# A minibinder against ribosomal silencing factor RsfS

The target is ribosomal silencing factor RsfS from a Myxococcales bacterium.

Target sequence: MTSPTAPTPDTTDAPNQAADDTARRTALQIVGAALDKKAVNAQIVDVRGKVDYCDYVVVMSGRSDRQVTAITKGIDRDLREKHGVRPLGVEGLAQARWVLMDFGDVIVHVFHDEVRGYYDLEALWMDAPRVPYDAAPAD

Starting binder sequence: STEADYAEILDFYNKNKDKIPADSYDTVREYFGGDEEKTQAGVEGVVEEALRPVVALLRKIERKMAAQ

In silico complex, binder last:
């Protein structure tokens, strides 16, 4: 017979999970907005315990500078209008080859396809877990 | 640590700051009518603009270090 005790150690953070869930939820909302603008190869990287400047890094691609712009603006609009969330900063949008959106505990990189492979930023977090998401576009 | 984070991102920046993005040289050369000195300076500016997201990340880490 297995022990009748509940799995207590795995629930130690349950009352405080709201803050952790908020950053994860924001990352998922970002990907949903990006997929509406046809972002490709989106990855949510769980960097908690690996870096101290954020909890999640989201990386994705557009196939042109116009698409990188559309993805970035789509994320900004949807998070603001649907979720009341604004980025602390956005960098790189003028060239639309590599955009960083700083959402505090979530950092977003929107790359032109060619630039992503050229710099290979993702190698910094090669062994970090990835967060699964529904690849169907959210309309 | 935030110090280790800063060092890691700075290393990434230093390894990549001298790369020339594809076709940027020819575009800048055409803009300056083949002037080599102006083309070189223009290309350096394009490379610096290309890595602005990395600089922004370094500044974010730097602010967290200062807030400790």
């Amino acid at each position: 017979m297995t022990s009748p005790t509940a799995p207590t150690p795995d629930t130690t953070d349950a009352p405080n999970q709201a803050a952790d869930d908020t950053a994860r939820r924001t990352a998922l909302q970002i990907v949903g907005a990006a997929l509406d603008k046809k972002a490709v190869n989106a990855q949510i990287v769980d960097v908690r315990g690996k870096v101290d400047y954020c909890d999640y890094v989201v990386v994705m691609s557009g196939r042109s500078d116009r698409q990188v712009t559309a993805i970035t603006k789509g994320i900004d609009r949807d998070l603001r209008e649907k979720h009341g969330v604004r980025p602390l900063g956005v960098e790189g949008l003028a060239q639309a080859r590599w955009v960083l959106m700083d959402f505090g505990d979530v950092i977003v990189h929107v790359f032109h396809d060619e630039v992503r492979g050229y710099y290979d930023l993702e190698a910094l977090w090669m062994d970090a877990p990835r967060v699964p998401y529904d690849a169907a576009p959210a309309d | 640590s935030t110090e280790a984070d800063y060092a890691e991102i700075l290393d990434f920046y230093n390894k990549n700051k001298d790369k020339i993005p594809a076709d940027s040289y020819d575009t800048v050369r055409e803009y300056f009518g083949g002037d080599e000195e102006k083309t070189q300076a223009g290309v350096e500016g394009v490379v610096e603009e290309a890595l602005r997201p990395v600089v922004a990340l370094l500044r974010k880490i730097e602010r967290k270090m200062a807030a400790q």

All structures and binding effects here are computed predictions, and none comes from experiment.

## Helix 1 and the target's Y118 to L124 surface

Trial 1 introduces E8Y+K19F+R59W into the starting binder, the first template, and predicted affinity is compromised. Binder Y8 lies against target L124 as E8 does, and F19 takes the place of K19 against target Y118. Binder position 59 has no lasting target contact with either side chain. The aromatic rings thus find no new partners, though the contacts do not explain the loss. The template is kept until a variant improves on it.

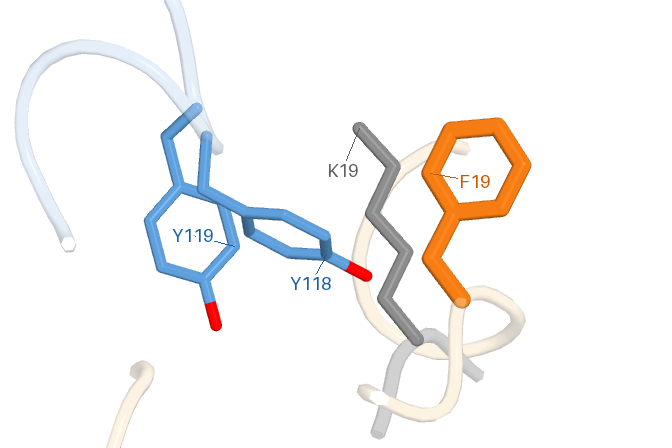
K19F beside target Y118 and Y119, with the old side chain in gray, the new one in orange and target residues in blue. Throughout, dashed lines are the polar contacts of just the one model drawn; some don't hold up in repeat predictions, and the text doesn't count them.

Trial 2 examines D5E+K19R+K60E, and the predicted result is a loss of binding relative to the template. Binder K60 forms a salt bridge with target D102, hydrogen bonds to the backbone of target G104 and lies along target Y53 and I107. E60 gives up these interactions and brings a negative charge close to D102. This probably outweighs the new hydrogen bonds from binder E5 to target W125 and from binder R19 to the target's Y118 backbone.

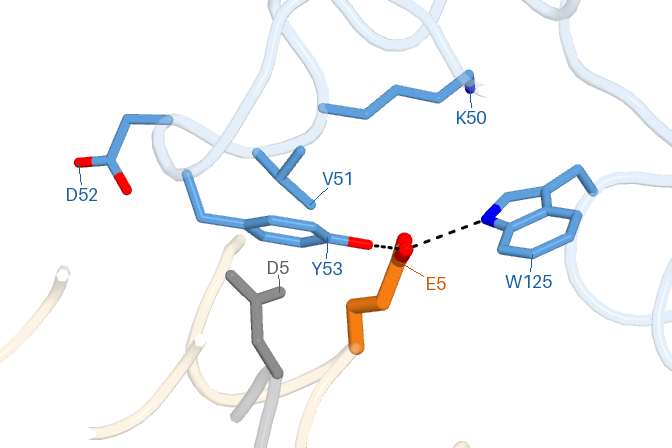
D5E among target V51, D52, Y53 and W125.

In trial 3, what F12Y+G42A+A56Y produces is essentially unaltered predicted binding. Binder Y12 stays against target W98 and L121, reaches L124 and adds a hydrogen bond to the Y119 backbone. Where binder A56 meets only target E91, Y56 also covers G89, L100 and D102, hydrogen bonding to the last. Binder position 42 stays out of the interface. The added contacts bring no clear gain, and the template stands.

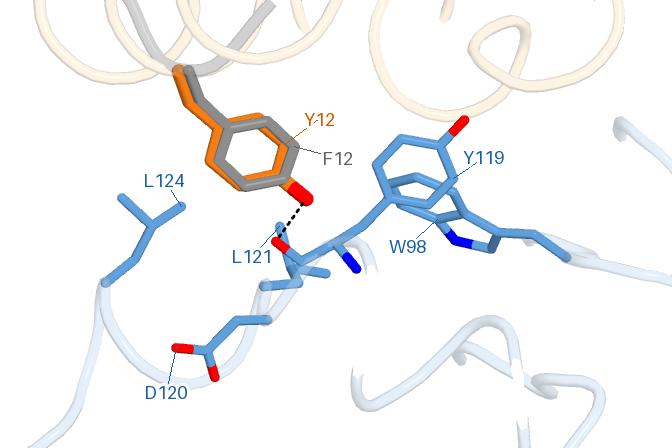
F12Y among target W98, Y119, L121 and L124.

For trial 4, the expectation is that E8M+L51S+A56K weakens binding. Binder M8 and K56 keep their predecessors' partners, target L124 and E91. The clearer change is at binder position 51, where leucine rests against target Y119 and the short, polar serine has no steady partner. Nearby, binder P53 and V54 lose target L100 and W98, respectively. Thinner hydrophobic packing is a plausible cause, despite new contacts from binder I20 and D23.

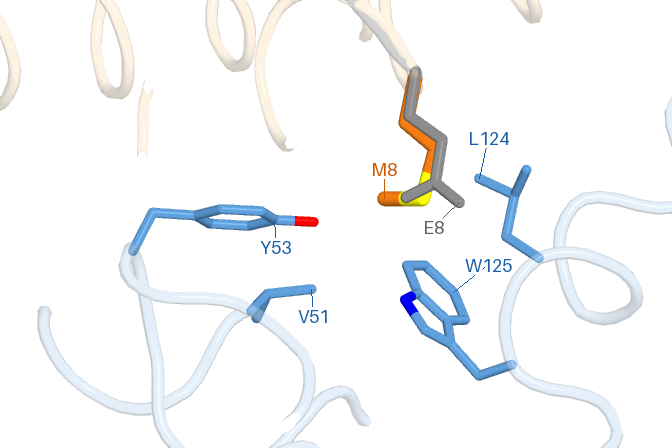
E8M near target V51, Y53, L124 and W125.

In trial 5, the binder bearing E8I+F12Y+E48R is predicted to hold the target about as well as the template, which is retained. Binder Y12 again hydrogen bonds to the backbone of target Y119, as phenylalanine's ring cannot. Binder I8 only grazes target L124, the partner of E8, and position 48 stays free of steady contact. Small gains and losses may cancel, or each change may matter little.

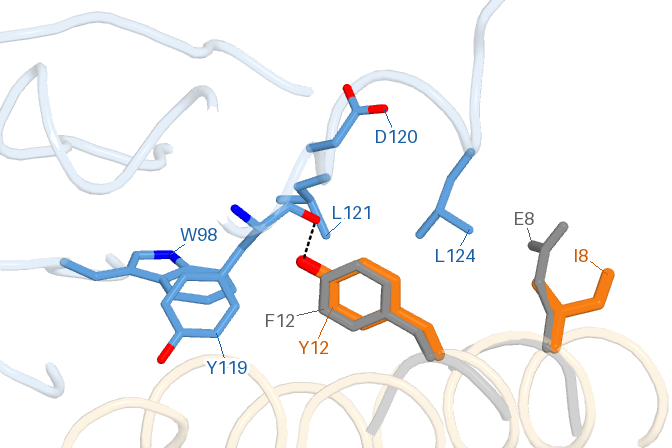
F12Y and E8I with target W98, Y119, L121 and L124.

## The target's strands and the neighboring tyrosines

When D26E+T27I+A56Y is applied in trial 6, binding is predicted to strengthen. Binder Y56 extends alanine's contact with target E91 across G89, L100 and D102, and hydrogen bonds to D102. A flat ring with a polar tip seems suited to this partly nonpolar, partly acidic surface. Binder positions 26 and 27 have no steady target contact before or after, yet binder I20 now settles against target Y118 and Y119. Since A56Y brings no gain in trial 3, its companions may matter indirectly. All three mutations enter the template.

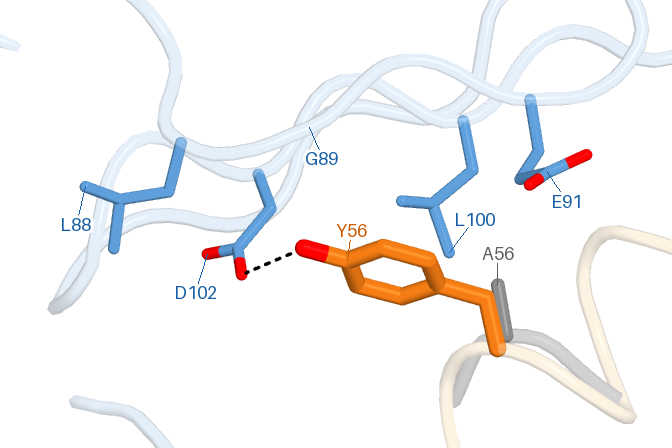
A56Y over target L88, G89, E91, L100 and D102.

Introduced into this new template in trial 7, F12Y+N14R+K38L gives a predicted affinity that is severely compromised. Binder Y12 loses the target contacts that F12 holds, K19 loses its hydrogen bond to the target's Y118 backbone, and I20 no longer rests against target Y118 and Y119. Tyrosine fits at position 12 in trials 3 and 5, so it is unlikely to be the sole cause. Binder positions 14 and 38, out of steady contact in both designs, may alter how the helices sit.

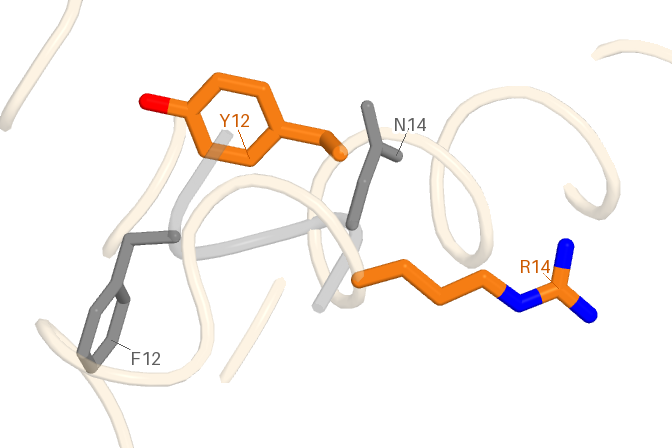
F12Y and N14R, with the old binder laid onto the new pose and no target residue near enough to draw.

Trial 8 examines E49L+P53G+I61M, and the computed result is a large loss of binding. The ring of binder P53 lies against target W98 and L100, whereas glycine only brushes L100. Binder I20 and D23 also lose contacts with the target's Y118 region. Binder L49 meets target Q95 more fully than E49 does, and M61 keeps the contact of I61 with target Y53. Glycine is therefore the likeliest cause, since it removes nonpolar surface and loosens the backbone.

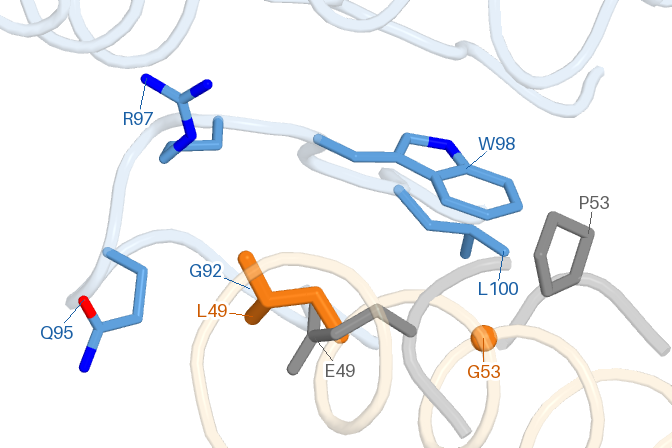
E49L and P53G near target Q95, W98 and L100, with the old binder laid onto the new pose.

In trial 9, what I9Y+E49L+P53E produces is far weaker predicted binding. The variant cannot be placed reliably on the target, so its contacts are unknown. In the template, binder I9 and E49 touch the target only lightly, while P53 sits against target W98 and L100. Burying a carboxylate there would probably be costly, although E49L, shared with trial 8, cannot be cleared.

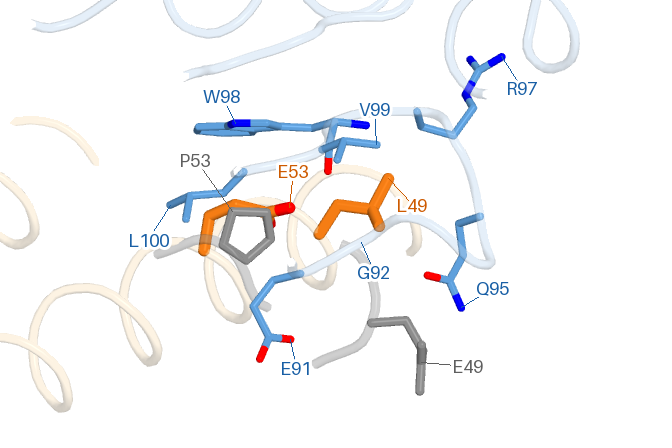
P53E and E49L with target E91, Q95, W98 and L100.

## The target's D52 loop and the patch around W98

For trial 10, the expectation is that T2S+P21A+A50K strengthens binding. Binder S2 keeps the backbone hydrogen bond that T2 makes to target D52. Binder position 21 has no steady partner, and K50, like A50, only skims target W98 and Y119. Binder K64 gains contact with target D52, but the contacts do little to explain the improvement. Replacing a proline may ease helix 1, an idea that remains untested. All three mutations are carried forward.

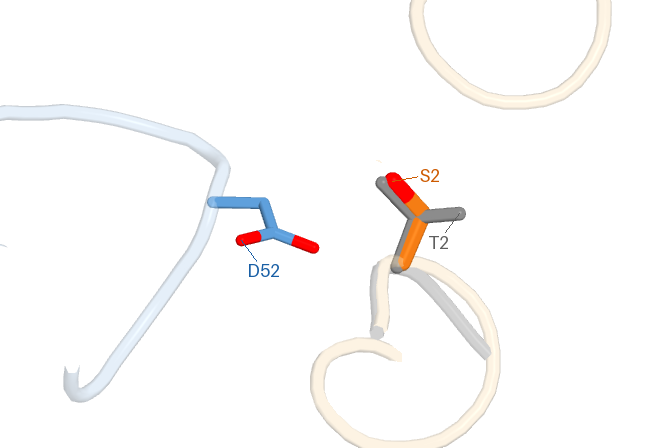
T2S beside target D52.

In trial 11, the binder bearing D5K+I9Y+K60H is predicted to hold the target less well than the updated template. Binder K5 trades aspartate's hydrogen bond to the target's D52 backbone for one to the L124 backbone, and binder Y9 adds hydrogen bonds to target Y53 and W125. Binder H60, however, keeps only target Y53, losing D102, G104 and I107. As in trial 2, new bonds from helix 1 appear unable to make up for the long, positively charged lysine.

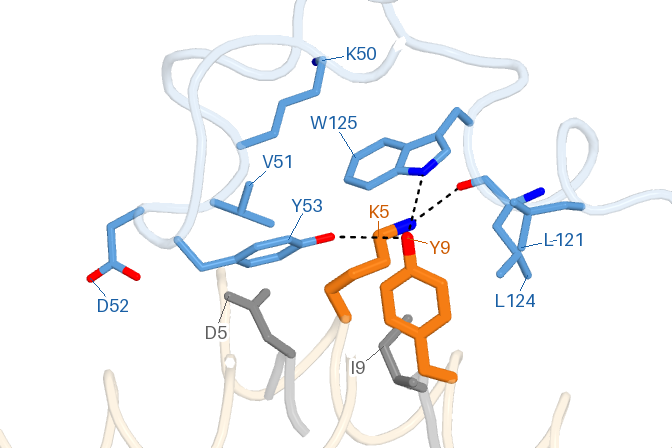
D5K and I9Y among target V51, D52, Y53, L124 and W125.

When S2P+F12Y+Y56A is applied in trial 12, modelled binding persists about unchanged. Binder P2 touches target D52 without the backbone hydrogen bond of S2, and Y12 bonds to the target's Y119 backbone. Binder A56 retains only target E91 from tyrosine's broad footprint, while binder L57 regains target Y53. Y56 thus seems dispensable in this combination, perhaps because the other changes compensate. The template stays as it is.

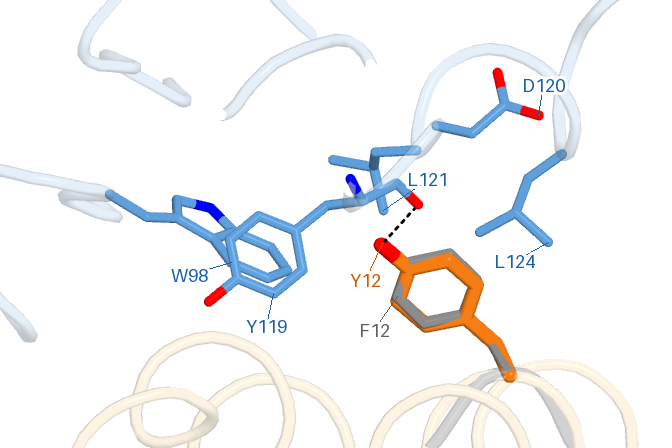
F12Y beside target W98, Y119, L121 and L124.

Introduced in trial 13, D23P+L51E+K64P gives a predicted affinity that is sharply reduced, with no dependable model of the complex. In the template, binder D23 hydrogen bonds to target Y118, L51 rests against target Y119, and K64 lies along target D52 and Y53. The variant puts a proline into each helix and a charge at a hydrophobic contact. Any of these could account for the loss.

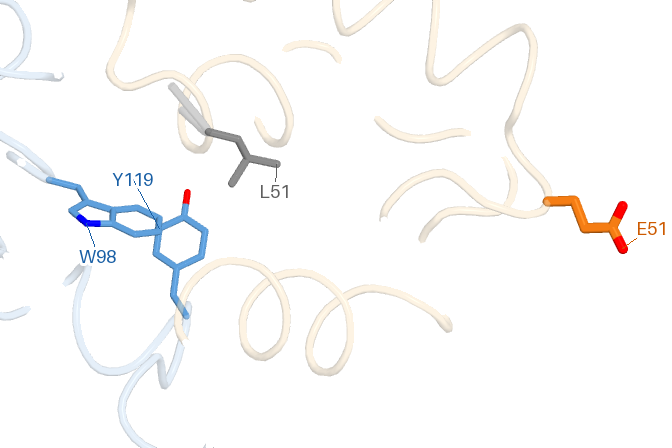
L51E near target W98 and Y119, with the variant laid onto the earlier design's pose.

Trial 14 examines F12W+R52K+V54I, and the predicted result is near parity with the template, which is kept. Binder W12 meets the same target residues as F12: W98, Y119, L121 and L124. Binder I54 preserves valine's contact with target W98, and K52 lies more fully against target E91 than R52 does. These substitutions conserve side-chain character, which may explain their tolerance even though binder P53 and L57 lose contact with target L100.

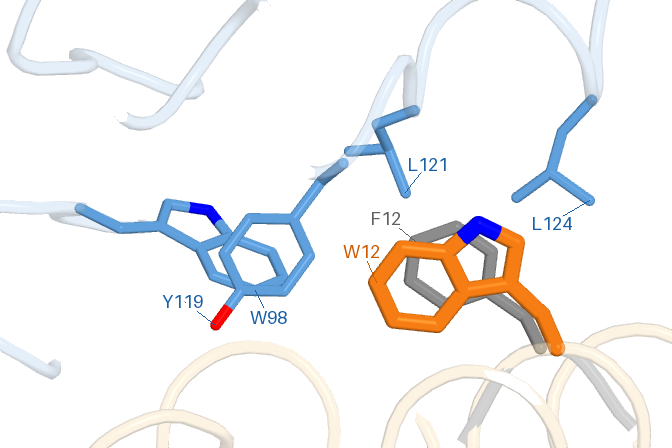
F12W among target W98, Y119, L121 and L124.

## Helix 2 and the binder's termini

In trial 15, what L51R+K60E+K64M produces is much weaker predicted binding, and no trustworthy bound arrangement emerges. Judging from the template, binder E60 would face target D102 with a like charge in place of a salt bridge. Binder R51 would bring a charge to leucine's site on target Y119, and M64 would remove a positive charge beside target D52. The loss agrees with trials 2 and 4, but cannot be divided among the mutations.

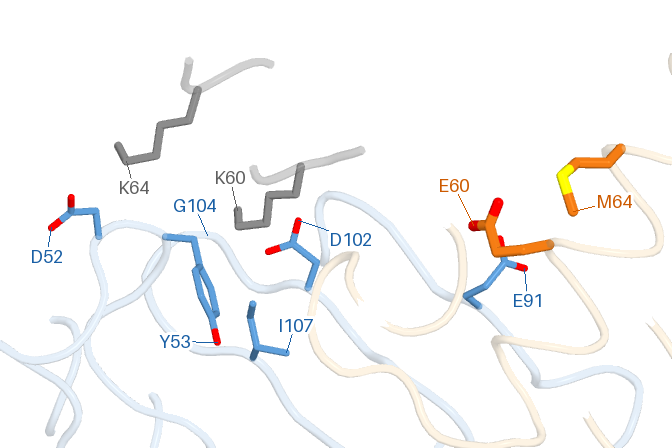
K60E and K64M near target D52, Y53, D102 and I107, with the variant laid onto the earlier design's pose.

For trial 16, the expectation is that N16D+Y56H+I61K greatly weakens binding. The contacts do not explain this well. Binder D16 adds hydrogen bonds to target Y118 and Y119, H56 keeps tyrosine's partners except target G89, and K61 adds a salt bridge to target D52. Meanwhile, binder S2 loses its bond to D52 and binder D5 leaves target Y53. Stripping water from the new charges may cost more than their interactions repay.

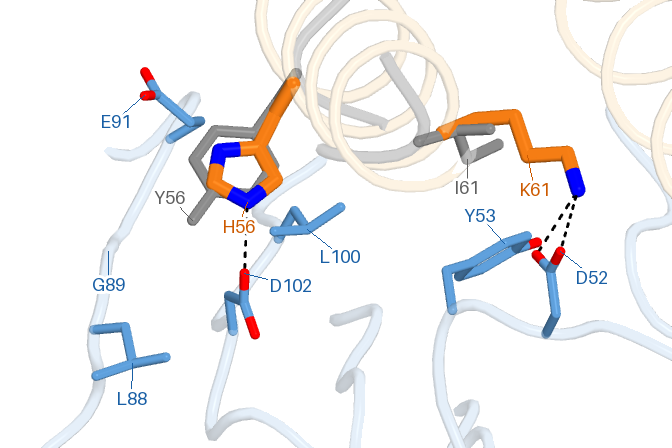
Y56H and I61K with target D52, Y53, E91, L100 and D102.

In trial 17, the binder bearing D5R+P53A+L57F is predicted to hold the target far less well than the template. Binder R5 gains a salt bridge with target D127, A53 still meets target W98 and L100, and F57 adds target Y53 and W125 to leucine's partners. Against this, binder D5's bond to the target's D52 backbone disappears, as do binder E8's contact with target L124 and K19's backbone bond to target Y118. The bulkier side chains or the missing proline may shift the helices.

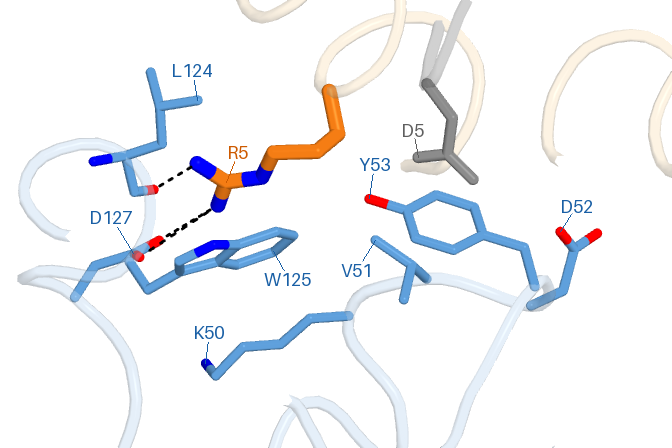
D5R among target V51, D52, Y53, W125 and D127.

When S1P+F12Y+K64R is applied in trial 18, modelled binding stays about the same, and the template is retained. Binder P1 loses serine's backbone hydrogen bond to target D52, while R64 gains a bond to that residue's backbone and stays against target Y53. Binder Y12 again bonds to the target's Y119 backbone, but binder N16 and I20 lose contact with Y119. These exchanges appear to balance.

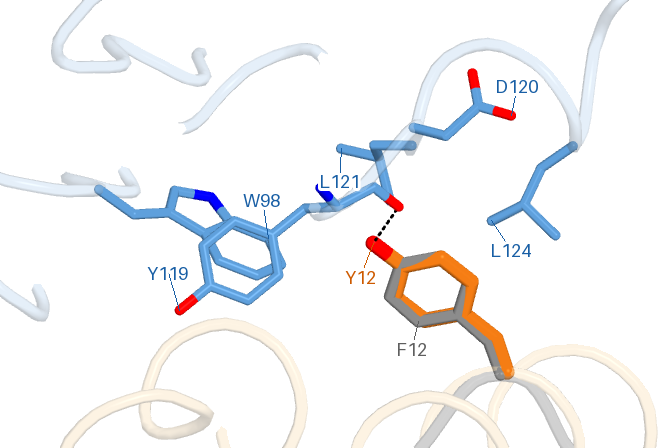
F12Y with target W98, Y119, L121 and L124.

Introduced in trial 19, F12Q+L51V+P53D gives a predicted affinity that is heavily compromised, leaving the binder's position uncertain. In the template, binder F12, L51 and P53 together cover target W98, L100, Y119, L121 and L124. Glutamine removes an aromatic ring, valine shortens a hydrophobic side chain and aspartate adds a charge, which probably leaves a poor match for this largely nonpolar patch.

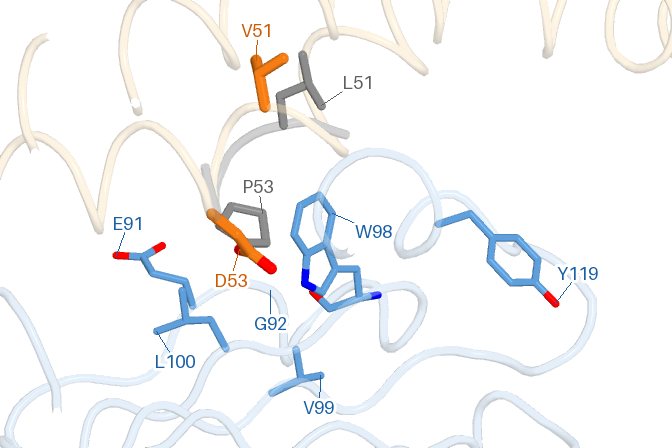
P53D and L51V with target E91, W98, L100 and Y119.

## What RsfS asks of a binder

The best design is the template from trial 10. It carries T2S+P21A+D26E+T27I+A50K+A56Y and is predicted to bind far better than the starting binder, with a confidently modelled interface.

Final binder sequence: SSEADYAEILDFYNKNKDKIAADSYEIVREYFGGDEEKTQAGVEGVVEEKLRPVVYLLRKIERKMAAQ

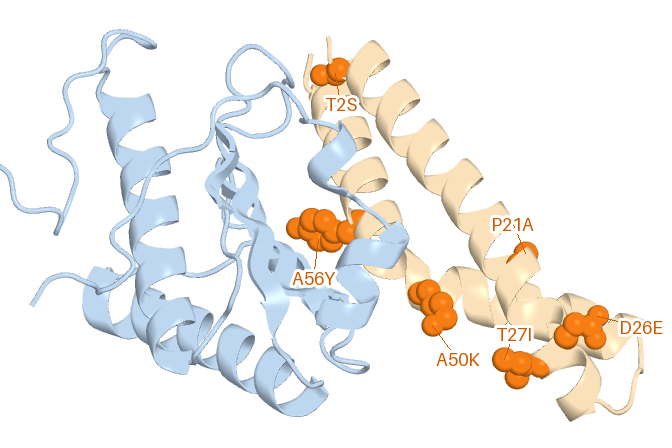
The final complex, with the target in pale blue, the binder in pale orange and side chains that differ from the start as orange spheres.

The predictions favor a hydrophobic center over target W98, L100 and Y119. Binder position 12 suits an aromatic ring, with no clear advantage for tyrosine or tryptophan over phenylalanine. Binder L51 and P53 are best kept: every variant replacing either has weaker predicted binding, although each carries other mutations too. Binder position 54 accepts valine or isoleucine, and aliphatic L57 and I61 extend the surface to target I107 and Y53.

Around this center, the predictions favor lysine at binder position 60, paired with target D102. Binder Y56 covers the adjacent strands but appears replaceable. Binder K19, I20 and D23 hold target Y118, while binder S1, S2 and D5 hydrogen bond to target D52.

The predictions disfavor combinations that put polar or charged side chains in the hydrophobic center, remove the positive charge at binder position 60, add prolines well inside the helices or loosen the hold on target Y118. Extra hydrogen bonds and salt bridges are no assurance of better computed binding when established contacts are lost along the way.